Biochemist: Which surface does this antibody Fv cover on its target, the phosphocarrier protein HPr from Thermoproteota?

The target sequence is: MARKRTAVKLMNELGLSGRAASLFVETARKFKSHIIVQKDGEKADAKNLHKVLSLHAECGHTIVITAEGPDAEEAVSELVSLVKNRFGEMKKFRM

The starting Fv is: VH: EVQLVQSGAEVKKPGESLKISCKGSGYDFDEYLYGWVRQMPGKGLEWMGIIYPNIGEARYSPSFQGQVTISADKSITTAYLQWSSLKASDTAMYYCARLDVDFGLNAYDLWGQGTLVTVSS VL: DIVMTQTPLSSPVTLGQPASISCRSSQSLLSNQGKSLLSWLQQRPGQPPRLLIYEASNRYSGVPDRFSGSGAGTDFTLKISRVEAEDVGVYYCMQELKYPYTFGGGTKVEIK

Folding the sequences together gives this model.
Amino acid sequence: MARKRTAVKLMNELGLSGRAASLFVETARKFKSHIIVQKDGEKADAKNLHKVLSLHAECGHTIVITAEGPDAEEAVSELVSLVKNRFGEMKKFRM
Amino acid sequence: EVQLVQSGAEVKKPGESLKISCKGSGYDFDEYLYGWVRQMPGKGLEWMGIIYPNIGEARYSPSFQGQVTISADKSITTAYLQWSSLKASDTAMYYCARLDVDFGLNAYDLWGQGTLVTVSS
Amino acid sequence: DIVMTQTPLSSPVTLGQPASISCRSSQSLLSNQGKSLLSWLQQRPGQPPRLLIYEASNRYSGVPDRFSGSGAGTDFTLKISRVEAEDVGVYYCMQELKYPYTFGGGTKVEIK
Repeated sequence: MARKRTAVKLMNELGLSGRAASLFVETARKFKSHIIVQKDGEKADAKNLHKVLSLHAECGHTIVITAEGPDAEEAVSELVSLVKNRFGEMKKFRM
Repeated sequence: EVQLVQSGAEVKKPGESLKISCKGSGYDFDEYLYGWVRQMPGKGLEWMGIIYPNIGEARYSPSFQGQVTISADKSITTAYLQWSSLKASDTAMYYCARLDVDFGLNAYDLWGQGTLVTVSS
Repeated sequence: DIVMTQTPLSSPVTLGQPASISCRSSQSLLSNQGKSLLSWLQQRPGQPPRLLIYEASNRYSGVPDRFSGSGAGTDFTLKISRVEAEDVGVYYCMQELKYPYTFGGGTKVEIK
């Protein structure tokens, strides 16, 4: 079973709350892998909105995303991309 | 072999700079986070801060913010701790440790051998 | 910062007898996911720390079963069921719930 883990910094205004959290969770639910997101010591099932919101992860905080399953690498890649694109909250920075 | 190997002991004078290293080997360095811990002579352990090598940013204990710089170089699987100007009170043993974050684990599961730093006039 | 308080400071023990070390935190270490984020470390004389117990009660790989951790929230215990000569050293609790991570002051276990 494949596993992938990476850290990424929240740079969007909402952090991991509101629409950004909903989009993060919706994106995570597309994958078969089990996915957790962690801030400091707190972990959350990335497919559970209430758990993700309970992290209180804000703009400027670093989160660690871990996925385990048949599509783990793709899952982490897509979630990291979502975070780096600031959940579409700002003008695209990347070209 | 899975290990963290730290640079050798240092004897320095107040005001000198210093950069000590912690090299990880035998595993995928980028899968982990790396902390630094101070142990003053005869004293307990103090968490100094942590770094996420894949993004290159560090978080510091308030007691050490602005006092040291934590960095990493992924290309040589090495974390660093550095001072721009040492004080006698920096005399201590310094450990690096790997933080494994996983579904059932969140703990420092691998420790370096320590680097003794002695700062005296 | 979460303050970690260990008792006793020193625990002289006869070989083969149990030892018990207490750790209390200034605030709950219970995560939103229901885990107490408390580790126990052992530091033998002249050696770096090593992990014994994580998440309050889980023994790390390779740690003898004479070591056990218990407790939740703010109140934690490390027990050594039968102290051996190689168990001499200083034991630290450490919280991993919030940065800055913090340690207890240490408990020295020694053979009397």

Structural biologist: Mostly a face of strands, plus a loop and a small helical patch. All the structures and binding effects here come from computation, not measurement. HC and LC mark the antibody's heavy and light chains, each numbered sequentially, and unmarked residues belong to the target.

Biochemist: What does HC Y32F do?

Structural biologist: HC Y32, in CDR-H1, only grazes R5. Predicted binding is essentially unchanged, so the starting design remains the incumbent, our best so far. Phenylalanine grazes R5 too, suggesting that the hydroxyl contributes little.

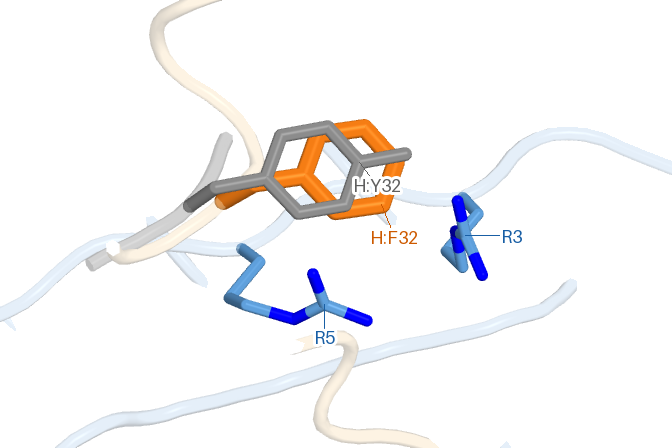
HC Y32F near R3 and R5, with the old side chain gray, the new one orange and target residues blue. Here and below, any dashes link polar atoms that lie close in one sampled model; the description keeps to bonds found in a majority of the models.

Biochemist: And HC L105D?

Structural biologist: This CDR-H3 leucine hydrogen-bonds to K43 through its backbone. The modelled interaction gets weaker. The mutant has no reliable pose to explain why, but a nearby lysine is apparently not enough to favor aspartate.

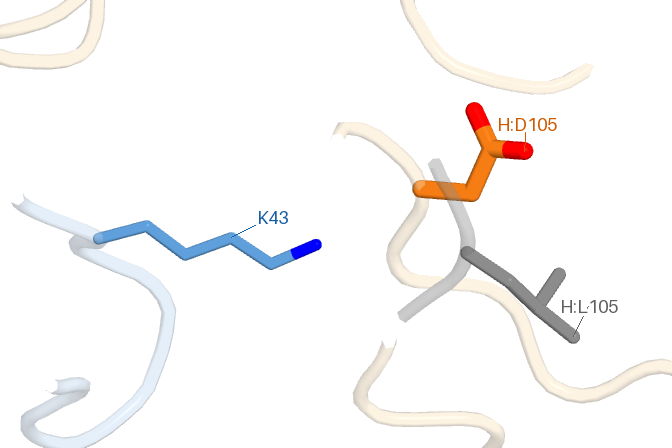
HC L105D beside target K43.

Biochemist: What about HC N54I?

Structural biologist: HC N54, in CDR-H2, hydrogen-bonds to T6 and the backbone of A7, and rests against A7. Predicted affinity falls. The new contacts are uncertain, but isoleucine's side chain cannot form those hydrogen bonds, which probably explains the loss.

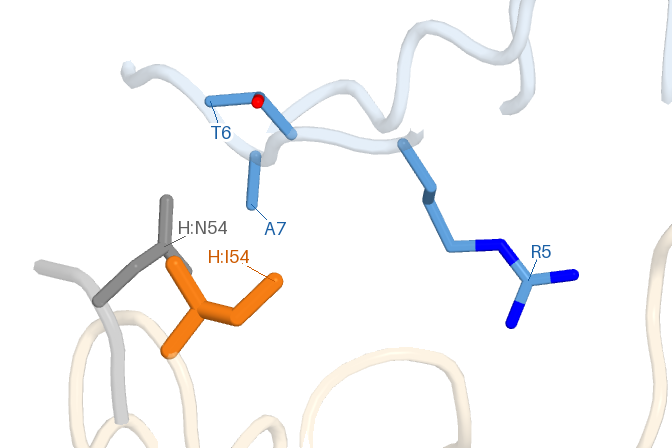
HC N54I with target R5, T6 and A7.

Biochemist: How does HC Y52L fare in the same loop?

Structural biologist: The tyrosine lies against A7 and T62. Leucine is predicted to be strongly deleterious. No dependable pose emerges, though a smaller, branched side chain may cover these strands less well than a flat ring.

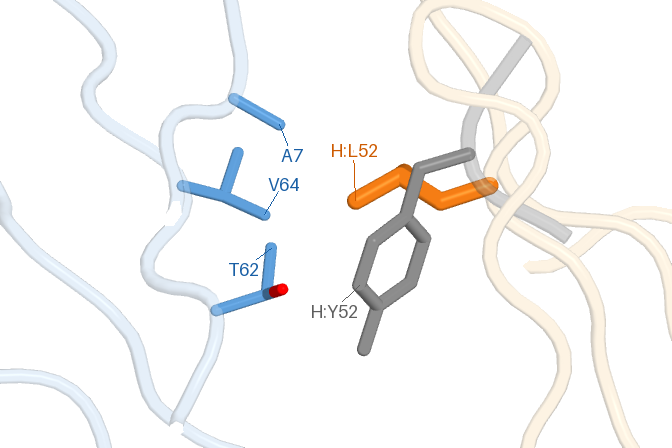
HC Y52L with target A7, T62 and V64.

Biochemist: On the light chain, what happens with LC L97R?

Structural biologist: LC L97, in CDR-L3, touches E42 and shares a backbone-to-backbone hydrogen bond with G41. The predicted effect is negative. Arginine's placement is unclear. It could in principle pair with E42, but may instead disturb the close fit against the target's loop.

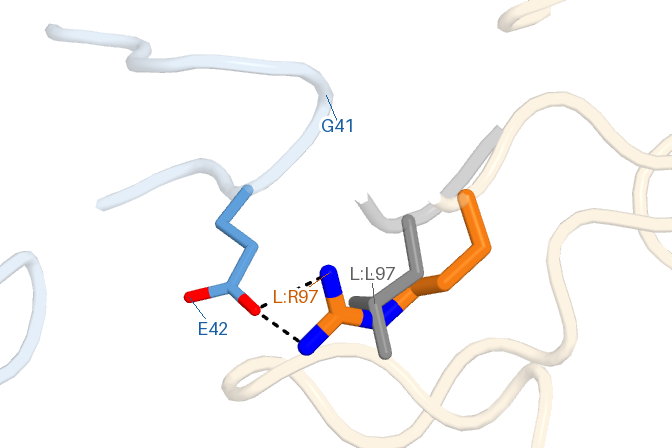
LC L97R beside target G41 and E42.

Biochemist: Suppose HC I55M and HC E57D come together?

Structural biologist: Both sit in CDR-H2. HC I55 brushes A7, V8 and T62, while HC E57 lies against K9 and forms a salt bridge with it. Predicted binding is greatly reduced. Without a trustworthy pose, this mutant alone cannot tell us which change is responsible.

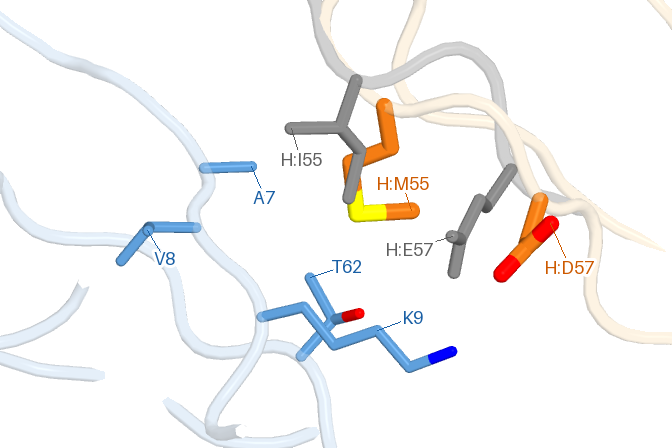
HC I55M and HC E57D, overlaid on the earlier design's pose, with target A7, V8, K9 and T62.

Biochemist: And HC E57D alone?

Structural biologist: That shortens the acidic partner of K9 by one carbon. Predicted affinity rises, and this mutant becomes the incumbent. Aspartate keeps the salt bridge and adds a hydrogen bond to T62. Elsewhere, HC Y52 gains contact with V64, HC I55 settles against V8, and the LC Y99 backbone bonds to D40. The shorter acid seems to seat the loop better, which implicates HC I55M in the paired mutant's loss.

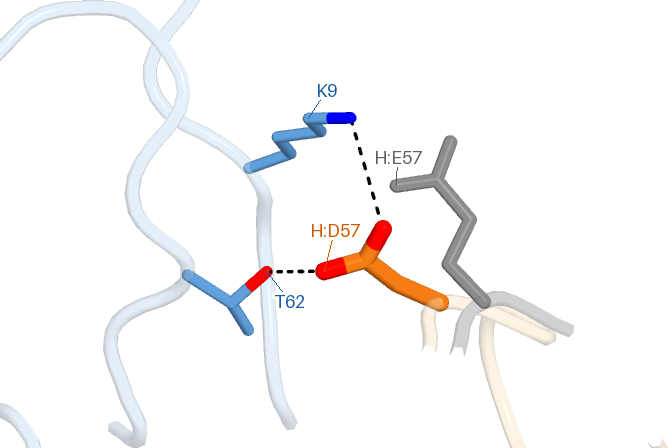
HC E57D with target K9 and T62.

Biochemist: Building on that, what about HC Y52F with HC F103M?

Structural biologist: HC Y52 now touches A7 and V64. HC F103, in CDR-H3, nestles among H34, I36, T66, A67 and E68, its backbone bonding to K43. The modelled interaction gets much weaker, and the pose is uncertain. Losing the tyrosine hydroxyl, the phenylalanine ring or both could be responsible.

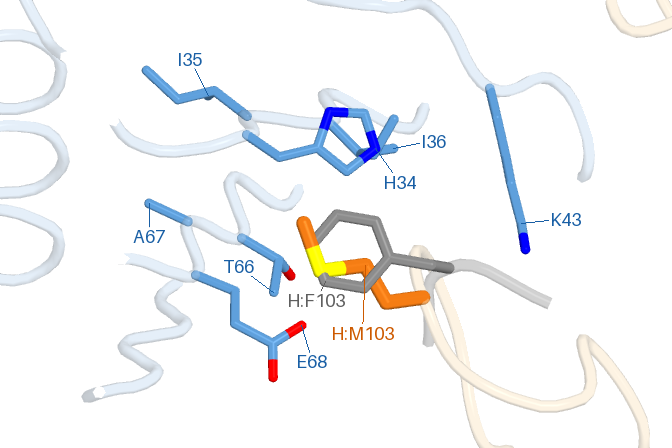
HC F103M among target H34, I36, K43, T66, A67 and E68.

Biochemist: What does HC N106M do?

Structural biologist: This CDR-H3 asparagine hydrogen-bonds to Q38. Predicted binding is reduced. Methionine cannot be placed with confidence, but it is longer and lacks the amide, so it may suit this polar spot poorly.

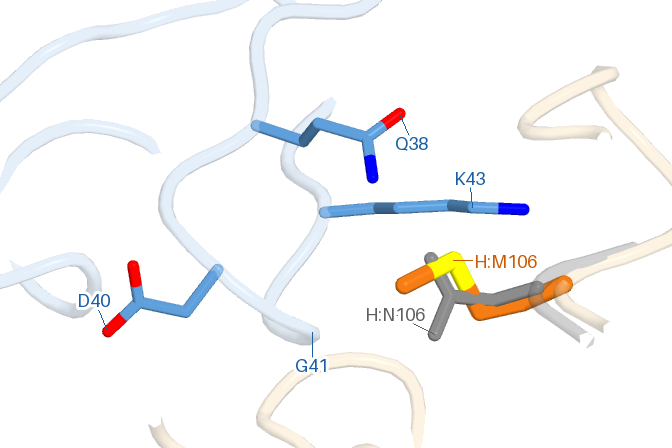
HC N106M near target Q38, D40, G41 and K43.

Biochemist: And HC L33W?

Structural biologist: HC L33, in CDR-H1, makes only glancing contact with V64. Predicted affinity falls sharply. There is no reliable structure to inspect, but tryptophan may crowd the interface or the neighboring antibody loops. Light contact need not mean spare room.

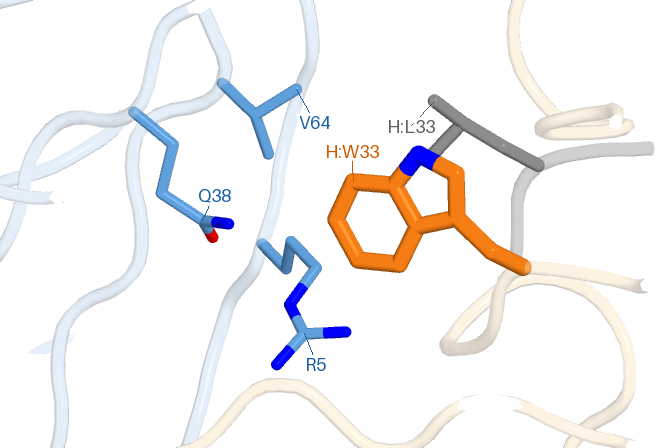
HC L33W with target R5, Q38 and V64.

Biochemist: How about HC I55Q together with HC F103Q?

Structural biologist: HC I55 rests on A7 and V8, and HC F103 covers the patch around I36 and T66. The predicted effect is strongly negative. The new contacts are unresolved. Polar amides plausibly replace nonpolar packing poorly, though I cannot divide the loss between them.

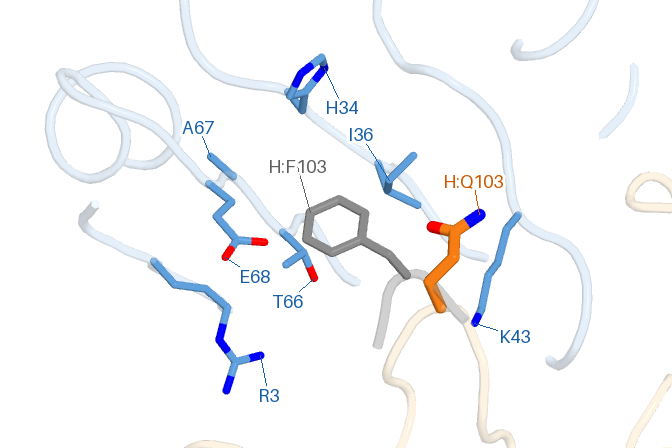
HC F103Q with target H34, I36, T66, A67 and E68.

Biochemist: What happens with LC Y99K?

Structural biologist: This CDR-L3 tyrosine leans on D40 and bonds to it through the backbone. Lysine is predicted to be highly deleterious. No convincing pose results, but I suspect the ring's packing matters more than a possible charge pair.

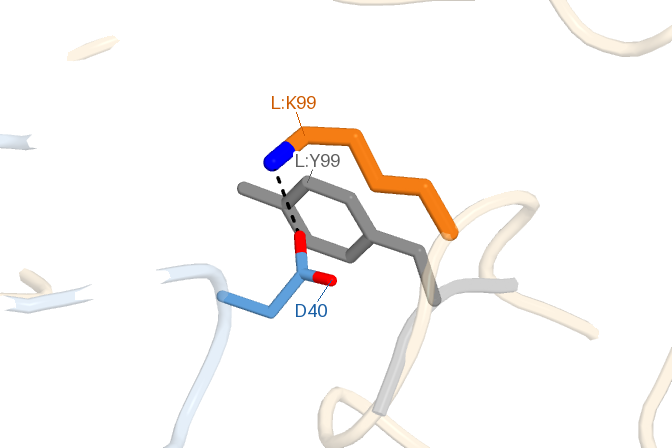
LC Y99K beside target D40.

Biochemist: And HC D102G with LC N32I?

Structural biologist: In the incumbent, HC D102 in CDR-H3 forms salt bridges with R3 and R5, and its backbone bonds to K43. LC N32, in CDR-L1, touches E42 and hydrogen-bonds to S54, with backbone bonds to E42 and K51. The modelled interaction gets much stronger, so both changes join HC E57D in the incumbent.

Glycine gives up the salt bridges, but its backbone bonds to both Q38 and K43. Isoleucine keeps the backbone bond to E42 and fits against E42, K51, S54 and L55. LC Y101 also gains a bond to G41, while HC L105 loses its bond to K43. Glycine may let its loop settle, and isoleucine may cover the helical patch better, but neither can be credited separately.

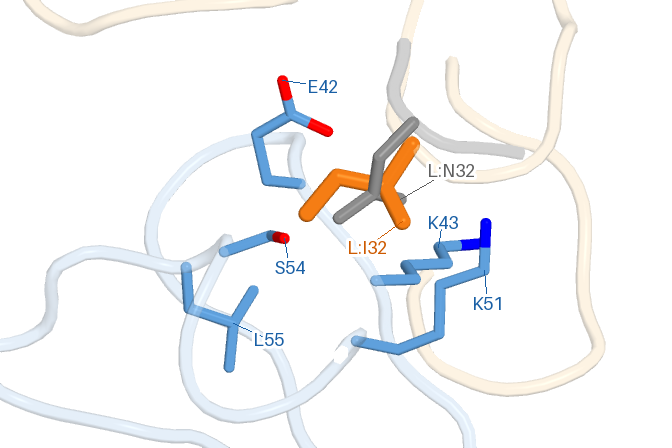
LC N32I with target E42, K43, K51, S54 and L55.

Biochemist: From there, what does LC Y101N do?

Structural biologist: That CDR-L3 tyrosine makes the newly formed hydrogen bond to the G41 backbone. Predicted binding is improved, and this mutant becomes the incumbent. Asparagine has no persistent target contact, so the contacts do not explain the gain.

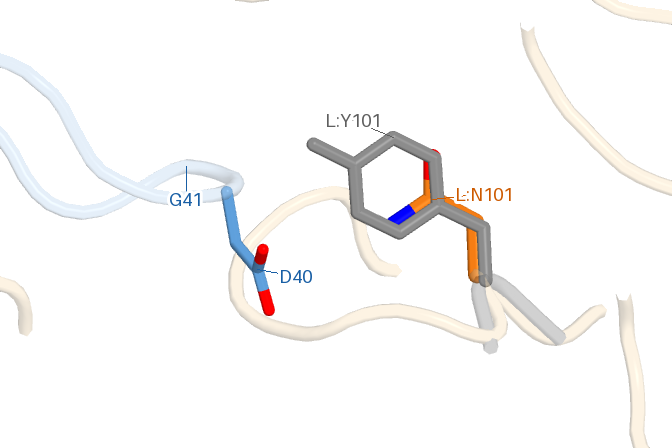
LC Y101N near target D40 and G41.

Biochemist: What about HC Y52M with LC E96Q?

Structural biologist: HC Y52 spans A7, T62 and V64, while LC E96, in CDR-L3, just skims G41. Predicted affinity falls steeply, and the incumbent stays. Methionine retains A7 and T62 but misses V64, HC I55 loses its packing against V8, and glutamine still skims G41. Poorer coverage of the strands is a likely cause, though LC E96Q may contribute.

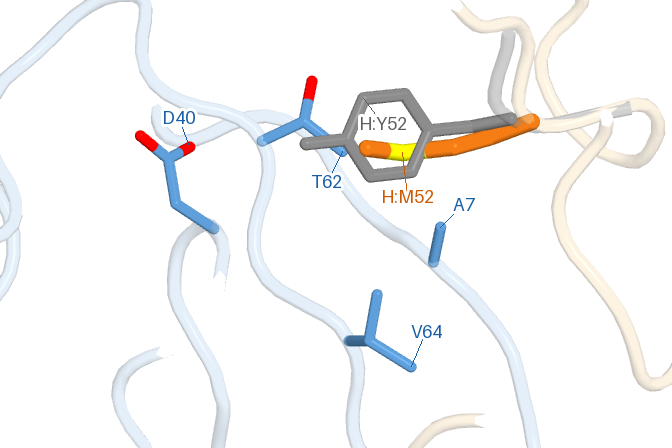
HC Y52M with target A7, D40, T62 and V64.

Biochemist: Which design comes out best overall?

Structural biologist: The one carrying HC E57D, HC D102G, LC N32I and LC Y101N, whose predicted binding is greatly improved over the start, with a confidently modelled interface.

Its sequence is: VH: EVQLVQSGAEVKKPGESLKISCKGSGYDFDEYLYGWVRQMPGKGLEWMGIIYPNIGDARYSPSFQGQVTISADKSITTAYLQWSSLKASDTAMYYCARLDVGFGLNAYDLWGQGTLVTVSS VL: DIVMTQTPLSSPVTLGQPASISCRSSQSLLSIQGKSLLSWLQQRPGQPPRLLIYEASNRYSGVPDRFSGSGAGTDFTLKISRVEAEDVGVYYCMQELKYPNTFGGGTKVEIK

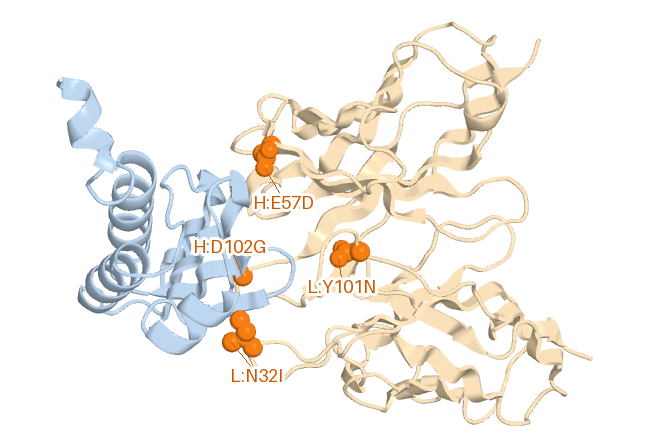
The whole final complex, with the target pale blue, the binder pale orange and side chains that differ from the start as orange spheres.

Biochemist: So what does this target want from a binder?

Structural biologist: On the strands, the predictions favor aromatic rings: HC Y52 over A7, T62 and V64, and probably HC F103 around I36, though it is only replaced alongside other changes. Nearby, they favor a hydrogen-bonding amide at HC N54, a branched nonpolar side chain at HC I55, and the short acid HC D57 reaching K9 and T62. HC E31 and HC V101 hold R5, but alternatives are untested.

Around the target's loop, the predictions favor packing and backbone bonds from LC L97 and LC Y99, with asparagine preferred to tyrosine at LC 101. They also favor, as a pair, glycine at HC 102 and isoleucine at LC 32 against the helical patch.

They disfavor adding a charge merely because an opposite one is near, as in HC L105D, LC L97R and LC Y99K. They also weigh against replacing HC N54 or HC N106 with the nonpolar residues tried, and against tryptophan's bulk at HC 33.